# Minibinder design against a Methylophaga Mor domain

The target was a Mor transcription activator domain-containing protein from Methylophaga, and the sequence used may represent just one domain of it. The binder was a 78-residue minibinder with three helices.

Target sequence: MNLPDYLPPVAREIADVIGLDGLLRLVKQFGGVTIRVPGQGDLKQVLSPDQYKQFVHTFRNEKIAIPKLQARLYQVDLAETSRLLDQGFTKAEVARTQKITERAVYKRQAKQRQLENDKQQDLF

Starting binder: SIDPLDLFMEYAEQPLSDDEIDALIEANYARARAIFAEMERRKARGEDPENDPDIGDPILAILKARILIQIRELRARQ

The two are predicted to dock like this:
Amino acid sequence: MNLPDYLPPVAREIADVIGLDGLLRLVKQFGGVTIRVPGQGDLKQVLSPDQYKQFVHTFRNEKIAIPKLQARLYQVDLAETSRLLDQGFTKAEVARTQKITERAVYKRQAKQRQLENDKQQDLF
Amino acid sequence: SIDPLDLFMEYAEQPLSDDEIDALIEANYARARAIFAEMERRKARGEDPENDPDIGDPILAILKARILIQIRELRARQ
Repeated sequence: MNLPDYLPPVAREIADVIGLDGLLRLVKQFGGVTIRVPGQGDLKQVLSPDQYKQFVHTFRNEKIAIPKLQARLYQVDLAETSRLLDQGFTKAEVARTQKITERAVYKRQAKQRQLENDKQQDLF
Repeated sequence: SIDPLDLFMEYAEQPLSDDEIDALIEANYARARAIFAEMERRKARGEDPENDPDIGDPILAILKARILIQIRELRARQ
């Protein structure tokens, strides 16, 4: 089972050029929008002068689909369920936090153990 | 309710070291545990603590910890 990438490749490429702060400024203003670089002056108002210069230098004349990231930020994954249980939260507390049933917490825990067992078997 | 993206932006704009992020993660887990423990004590006394705004919000604290973990992971991959 492939785990989702934490950061889409385009977002990582942007962050490599203008830093995480610059990426997040773009996501806040343009998340889910395809922009043309440099476009109409909107980028100057979003990015710092240094971020703007670096961004335009690297991406001039490109169309870039800015990711929303909100789906990734809202995603409740198996690792988060397991992490909370490891931190000592009860299944009831985890279920309330993640807005799922206690049975669903148990199923997620069991699925995470199976995934970890599968990875261990792959190494041997 | 608080938007996870707004929390992400708030923390990501702060000049926090990796150690400071780790400390904030633990502090938020500790706060969530304390609030849940107080909820259980009040329920044992026959009270309904989940509608008391002064008790605090353990789900918000856990959300803050999750967002800080995501920032930590992003930094590790840069």

The site was largely helical. Binder helix 1 lay against target L24, V27, L73 and Y74, helix 2 covered target L84, F89 and E93, and helix 3 stretched from target R96 and T97 to Y6 and L7.

All structures and outcomes described here were computed, and none was measured. Each mutant was built from and compared with the best design so far, called the reference. Mutations always refer to binder residues.

## P4D and R77A

Binder P4 packed against target Y74, while binder R77 sat near the like-charged target R12. The mutant came out behind in the prediction and was dropped.

The aspartate still touched target Y74, but the alanine had no lasting contact, and binder Y29 lost target L84. Removing a possible repulsion was not enough, perhaps because aspartate suited the aromatic neighbour less well than proline.

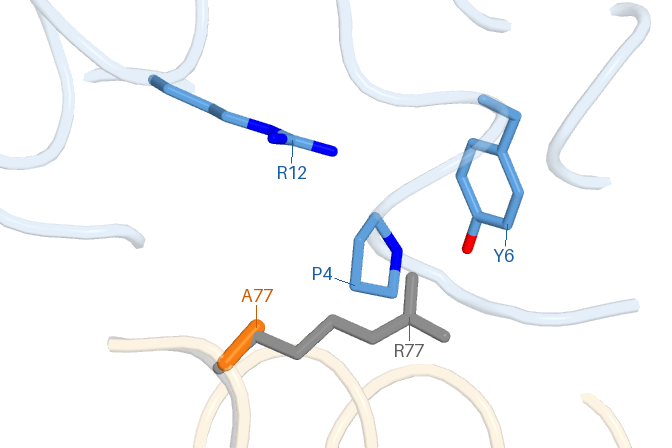
R77A near target P4, Y6 and R12, with the old side chain in gray, the new one in orange and target residues in blue. These views use one predicted model apiece and draw its polar contacts as dashes; only those that persist from model to model count as bonds in the text.

## F36D and M39W

In helix 2, binder F36 rested on target F89 and E93, and binder M39 only grazed target R96. The pair was predicted to be severely damaging.

No reliable binding arrangement emerged. Aspartate would remove an aromatic contact and put negative charge beside target E93, although the bulky tryptophan may also have contributed.

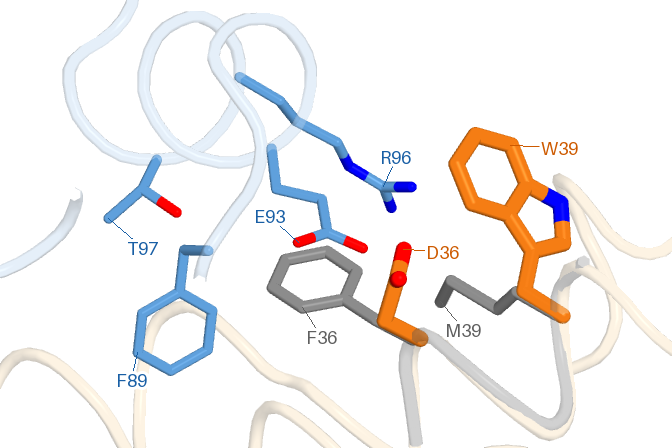
F36D and M39W overlaid on the reference pose, with target F89, E93, R96 and T97.

## L5F, F8L and L74M

In helix 1, binder L5 touched target V27, Q70 and L73, and binder F8 touched target L24 and L73. Binder L74, in helix 3, met target Y6 and L7. The modelled interface improved, and this mutant became the reference.

Binder F5 added target L24 and K28, binder L8 kept both its partners, and binder M74 extended to target L20. Salt bridges also formed from binder E13 to target R25 and from binder R77 to target D5. Broader hydrophobic coverage probably helped, though no single mutation could be credited.

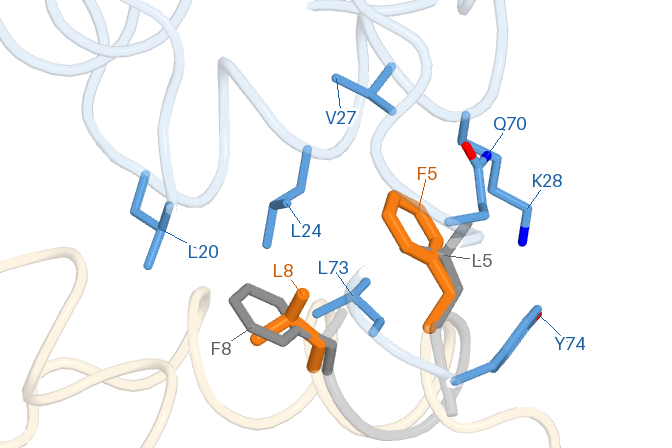
L5F and F8L beside target L24, V27, K28, Q70 and L73.

## F36L and R77H

Binder F36 lay on target F89 and E93. Binder R77, in the terminal loop, contacted target Y6 and formed a salt bridge with target D5. This mutant was far inferior by the score.

Leucine kept the same partners, while histidine touched only target P4. Binder I59 also lost target R96, and binder M74 lost target L7. Both the missing salt bridge and the smaller side chain at 36 may have mattered.

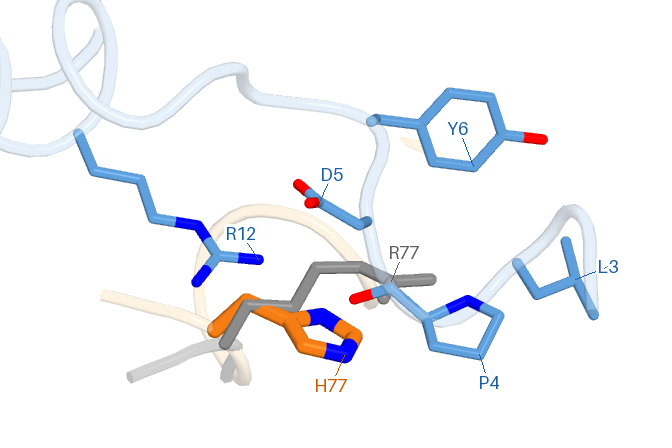
R77H with target L3, P4, D5, Y6 and R12.

## D6E, L8R and I62L

Binder D6 formed a salt bridge with target K28, binder L8 touched target L24 and L73, and binder I62 sat against target L84, F89 and T97. The modelled interface deteriorated sharply.

The binder shifted, leaving its E6 near the like-charged target D50 and its R8 just brushing target A15 and D16. Binder L62 kept its partners, but helix 1 and the preceding loop lost target Y74. A charge at hydrophobic position 8 plausibly dislodged this end.

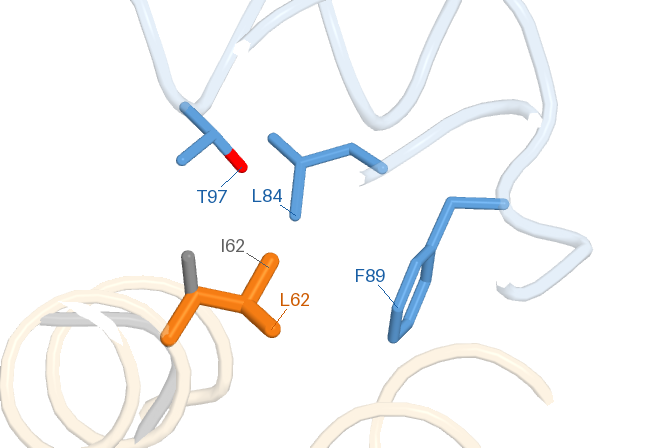
I62L with target L84, F89 and T97, the old binder superposed on the new pose.

## E13N, I62V and I69T

Binder E13 paired with target R25, binder I62 contacted target L84, F89 and T97, and binder I69 leaned on target R83. Together the mutations were predicted to impair binding.

Asparagine touched target D21 instead, valine kept the same neighbours, and threonine hardly reached target R83. Binder R77 switched from target D5 to D16. The lost salt bridge at 13 and thinner packing along helix 3 were both possible causes.

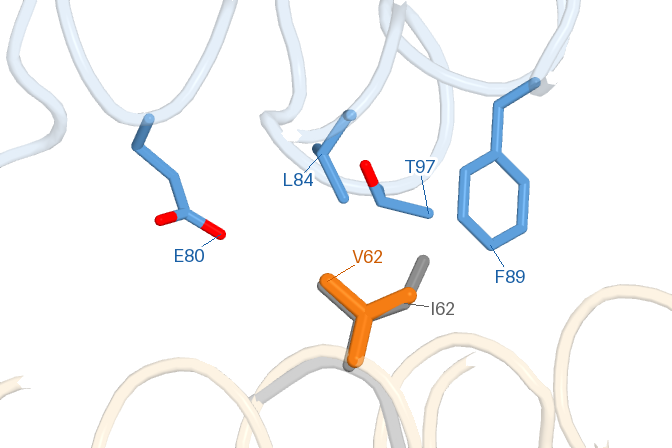
I62V among target E80, L84, F89 and T97.

## E40R, Q70H and R75N

Binder E40 in helix 2 and R75 in helix 3 had no consistent partners, while binder Q70 touched target L73. The mutant came out ahead in the prediction, and all three mutations were carried forward.

Binder R40 formed a salt bridge with target E93, binder H70 added target Y6, and binder N75 lightly touched target L20. Binder R33 gained a hydrogen bond to target Q87, although binder R77 lost its bridge to target D5. Charge complementarity and the new ring contact may have outweighed that loss.

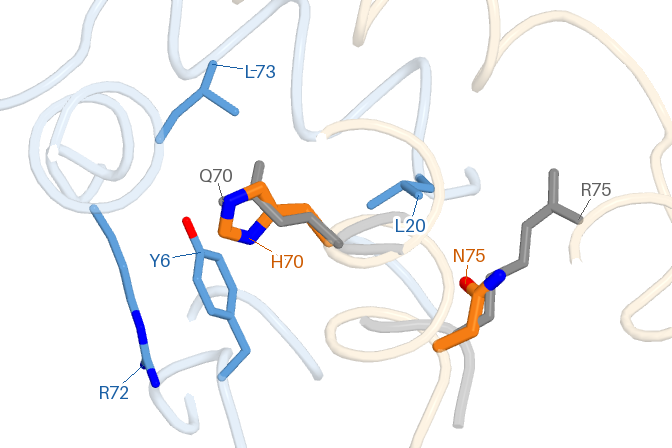
Q70H and R75N with target Y6, L20, R72 and L73.

## L8I and E13A

In this reference, binder L8 packed against target L24, and binder E13 only skimmed target D21 and R25. The result was markedly inferior by the score.

Isoleucine contacted target L73 instead, and alanine had no regular partner. Binder D3 lost its hydrogen bond to target Y74, while binder P4 and I67 lost target L73. Isoleucine branches close to the backbone and may have seated helix 1 less well.

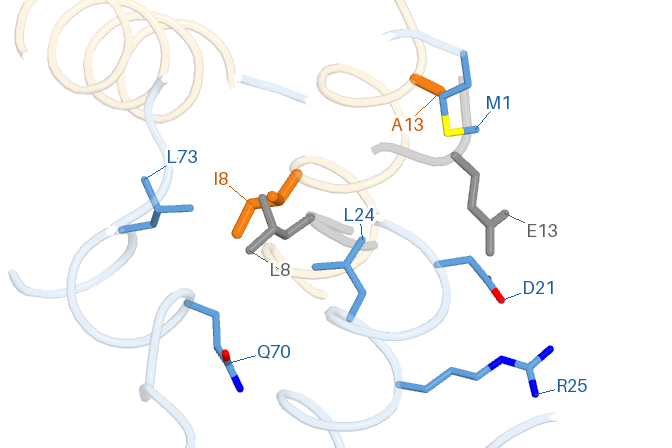
L8I and E13A near target D21, L24, R25 and L73.

## A32I, F36M and I69L

Binder A32 and F36 both met target F89, with F36 also touching target E93. Binder I69 contacted target R83. The combination was predicted to impair binding greatly.

The mutant could not be placed with confidence, although all three positions stayed hydrophobic. Crowding at 32 or loss of the ring at 36 could have spoiled the fit around target F89.

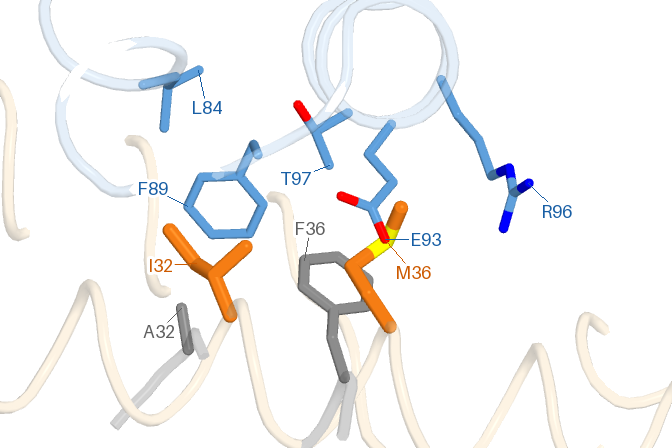
F36M and A32I with target L84, F89, E93, R96 and T97.

## I59D and E73M

In helix 3, binder I59 packed against target R96 and T97, and binder E73 against target Y6. The mutations were predicted to be advantageous, giving a new reference.

Binder D59 formed a salt bridge with target R96 and a hydrogen bond with target T97, while binder M73 spread over target L3, P4 and Y6. Binder F36 also gained target R96, and binder M74 gained target L24. Each mutation appeared to match its surroundings better, one polar and the other largely hydrophobic.

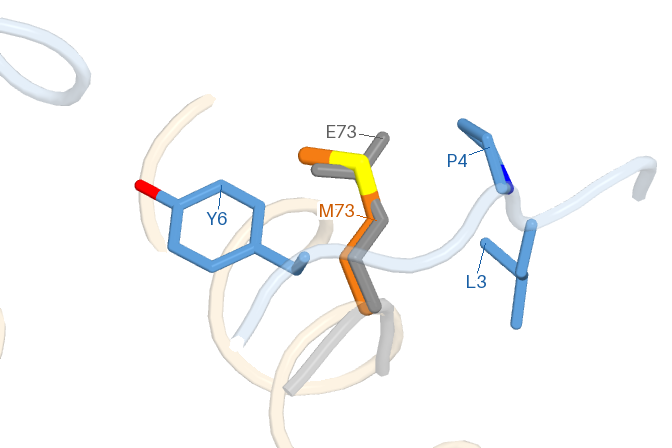
E73M against target L3, P4 and Y6.

## R66L and N75D

Binder R66 hydrogen-bonded to the backbone of target L73 and lay against target E80. Binder N75 made marginal contact with target L20. The mutant fell far behind in the prediction.

Leucine kept target E80 but could not make the hydrogen bond, a likely cost. Aspartate only brushed target R12 and L20, and binder Q78 stopped packing against target D5.

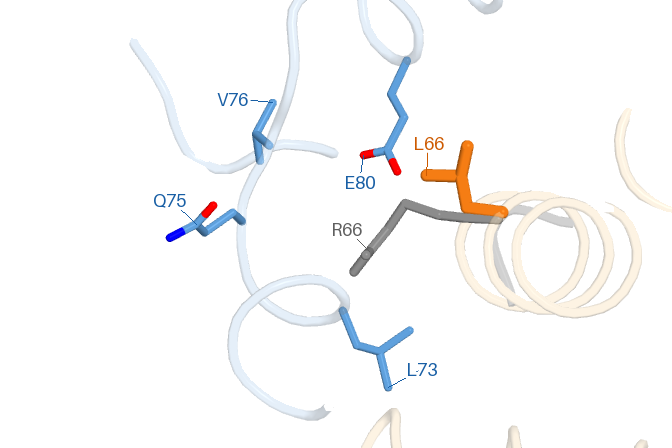
R66L with target L73, Q75, V76 and E80.

## F36K, M74F and Q78A

Binder F36 covered target F89, E93 and R96, binder M74 touched target Y6, L7, L20 and L24, and binder Q78 hydrogen-bonded to target D5. The modelled interface deteriorated substantially.

The binder adopted a different pose, where the lysine and alanine had no stable contacts and the phenylalanine met target L3, A15 and L20. Disturbing two well-packed positions together probably undid the original arrangement.

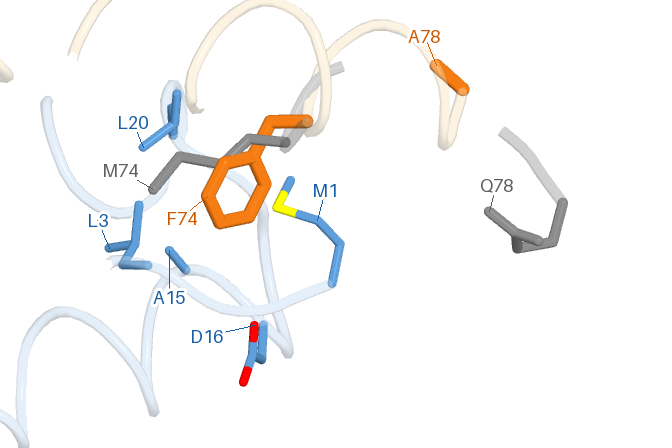
M74F and Q78A with target L3, A15, D16 and L20, the old binder superposed on the new pose.

## D3L and A32L

Binder D3, in the opening loop, hydrogen-bonded to target Y74, and binder A32 sat against target F89. The prediction rated the pair as highly damaging.

No dependable pose was found. Leucine at 3 could not keep the side-chain hydrogen bond, and leucine at 32, like isoleucine earlier, may have been too large.

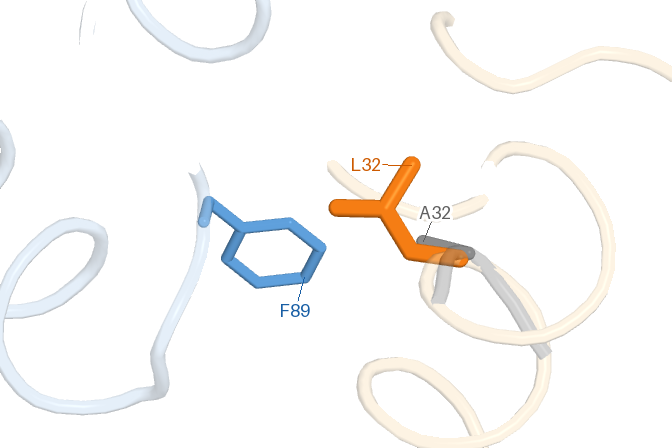
A32L overlaid on the reference pose beside target F89.

## F36D, I55D and R66E

Binder F36 contacted target F89, E93 and R96, and binder R66 engaged target E80 and the L73 backbone. Binder I55, in a loop, had no fixed partner. By the score, this mutant was greatly inferior.

Its placement was uncertain. Beyond removing a ring and a hydrogen bond donor, the mutations would put acids beside target E93 and E80, where repulsion would be expected.

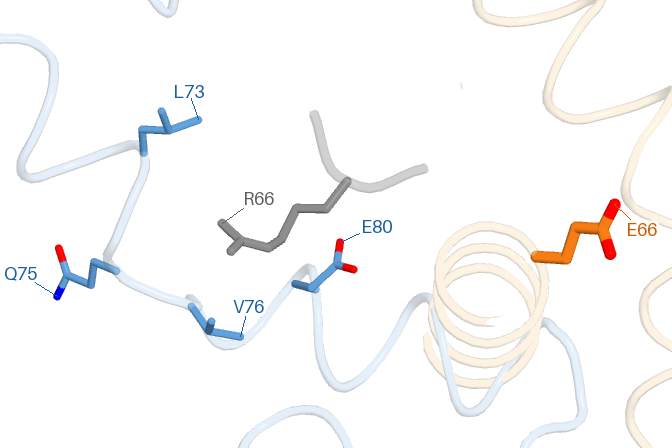
R66E overlaid on the reference pose, with target L73, Q75, V76 and E80.

## F5E, I69Y and R77K

Binder F5 nestled among target L24, V27, K28, Q70 and L73. Binder I69 touched target M1 and R83, and binder R77 bridged to target D16 while near target R12. Predicted binding was strongly impaired.

Glutamate only grazed target K28, Q70 and L73, tyrosine kept just target R83, and lysine found no steady partner. Losing the hydrophobic ring at 5 was probably a major cost, though it was not tested alone.

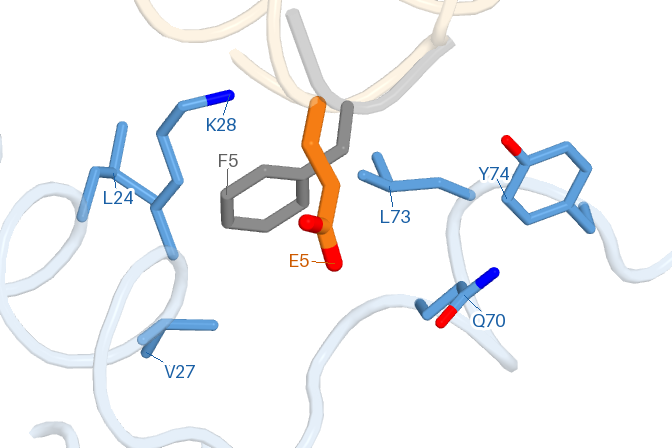
F5E with target L24, V27, K28, Q70 and L73.

## D3N, F5Y and Y29K

Binder D3 hydrogen-bonded to target Y74, binder F5 occupied the patch around target V27, and binder Y29 lay across target L84, Q87 and F89. The mutant came out a long way behind in the prediction.

There was no trustworthy pose to inspect. A hydroxyl at 5 and a charge at 29 would each bring polarity to a largely hydrophobic contact, which may explain the result.

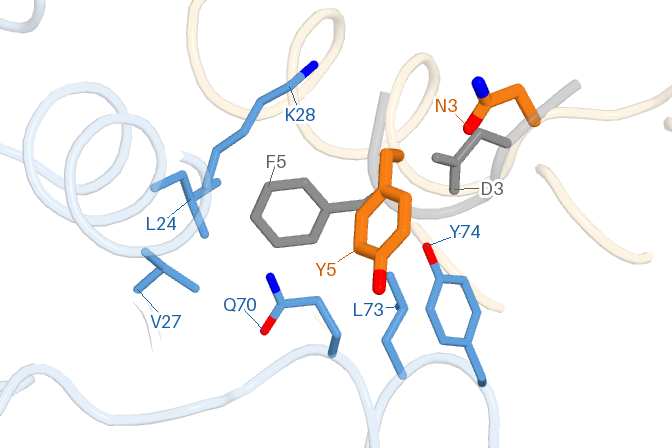
F5Y and D3N overlaid on the reference pose, with target L24, V27, L73 and Y74.

## P4V, L8K and A12G

Along helix 1, binder P4 touched target L73 and Y74, binder L8 touched target L24 and L73, and binder A12 touched target L20. The set was predicted to be very damaging.

None of the new residues held a contact. The binder moved, and its helix 3 residues L60 and L63 met target L24 instead. Lysine probably suited position 8 as poorly as arginine, and glycine may have weakened the helix.

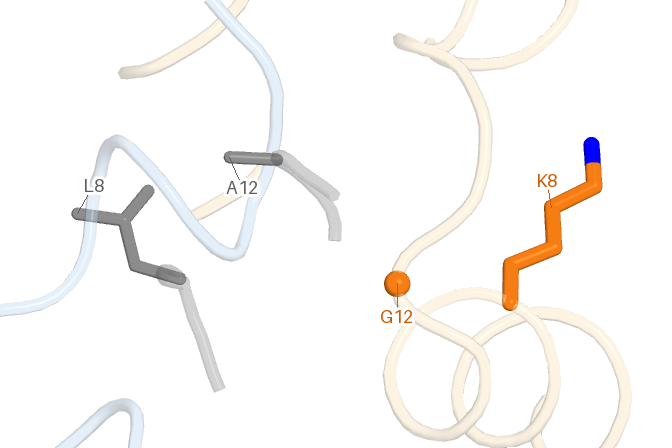
A12G and L8K, with the old binder superposed on the new pose and no target residue near enough to draw.

## I62L and N75G

Binder I62 packed against target L84, F89 and T97, while binder N75 scarcely reached target L20. The mutations were predicted to be tolerated, with essentially no change, and the reference stayed.

Leucine kept all three partners, and glycine lightly touched target R12. This suggested that I62L had not caused the earlier setback with D6E and L8R.

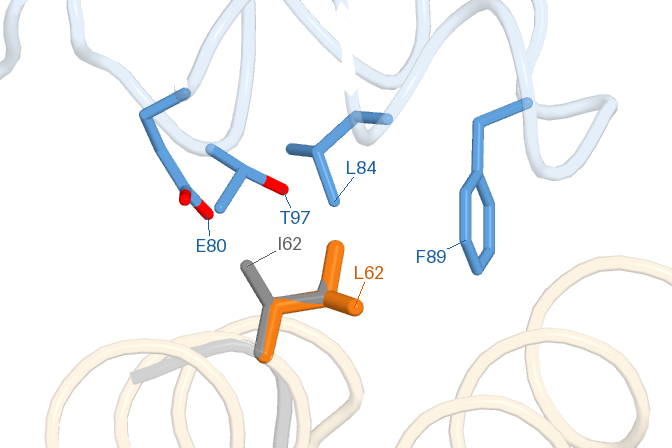
I62L among target E80, L84, F89 and T97.

## The overall best design

The best design was the reference reached with I59D and E73M, which also carried L5F, F8L, L74M, E40R, Q70H and R75N. It was far superior to the start by the score, and its interface was predicted with confidence.

Final binder: SIDPFDLLMEYAEQPLSDDEIDALIEANYARARAIFAEMRRRKARGEDPENDPDIGDPDLAILKARILIHIRMMNARQ

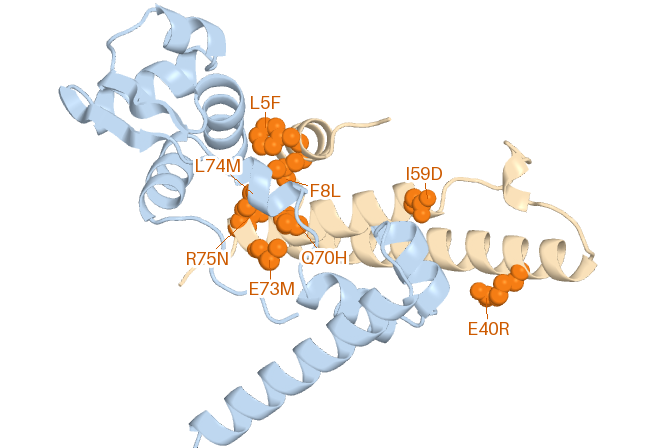
The final complex, with the target in pale blue, the binder in pale orange and side chains that differ from the start as orange spheres.

## What this target wants from a binder

Mutations always came in groups, so preferences at single positions remained inferences. The predictions favored hydrophobic coverage of three areas. Binder F5 and L8 covered the patch around target L24 and L73. Binder Y29, a small A32, an aromatic F36 and isoleucine or leucine at 62 surrounded target F89. Flexible methionines at binder 73 and 74 covered target L3, P4, Y6, L7 and L20, with binder H70 alongside.

Around these areas, the predictions favored matched polar partners: binder R40 for target E93, binder D59 for target R96 and T97, binder R66 for the target L73 backbone, and binder D3 for target Y74. Binder position 75 appeared less demanding.

They disfavored mutants with polar or charged replacements at binder 5, 8 or 29, isoleucine at 8, or extra bulk at 32. Every mutant that replaced binder F36, R66, I69 or R77 also came out behind in the prediction.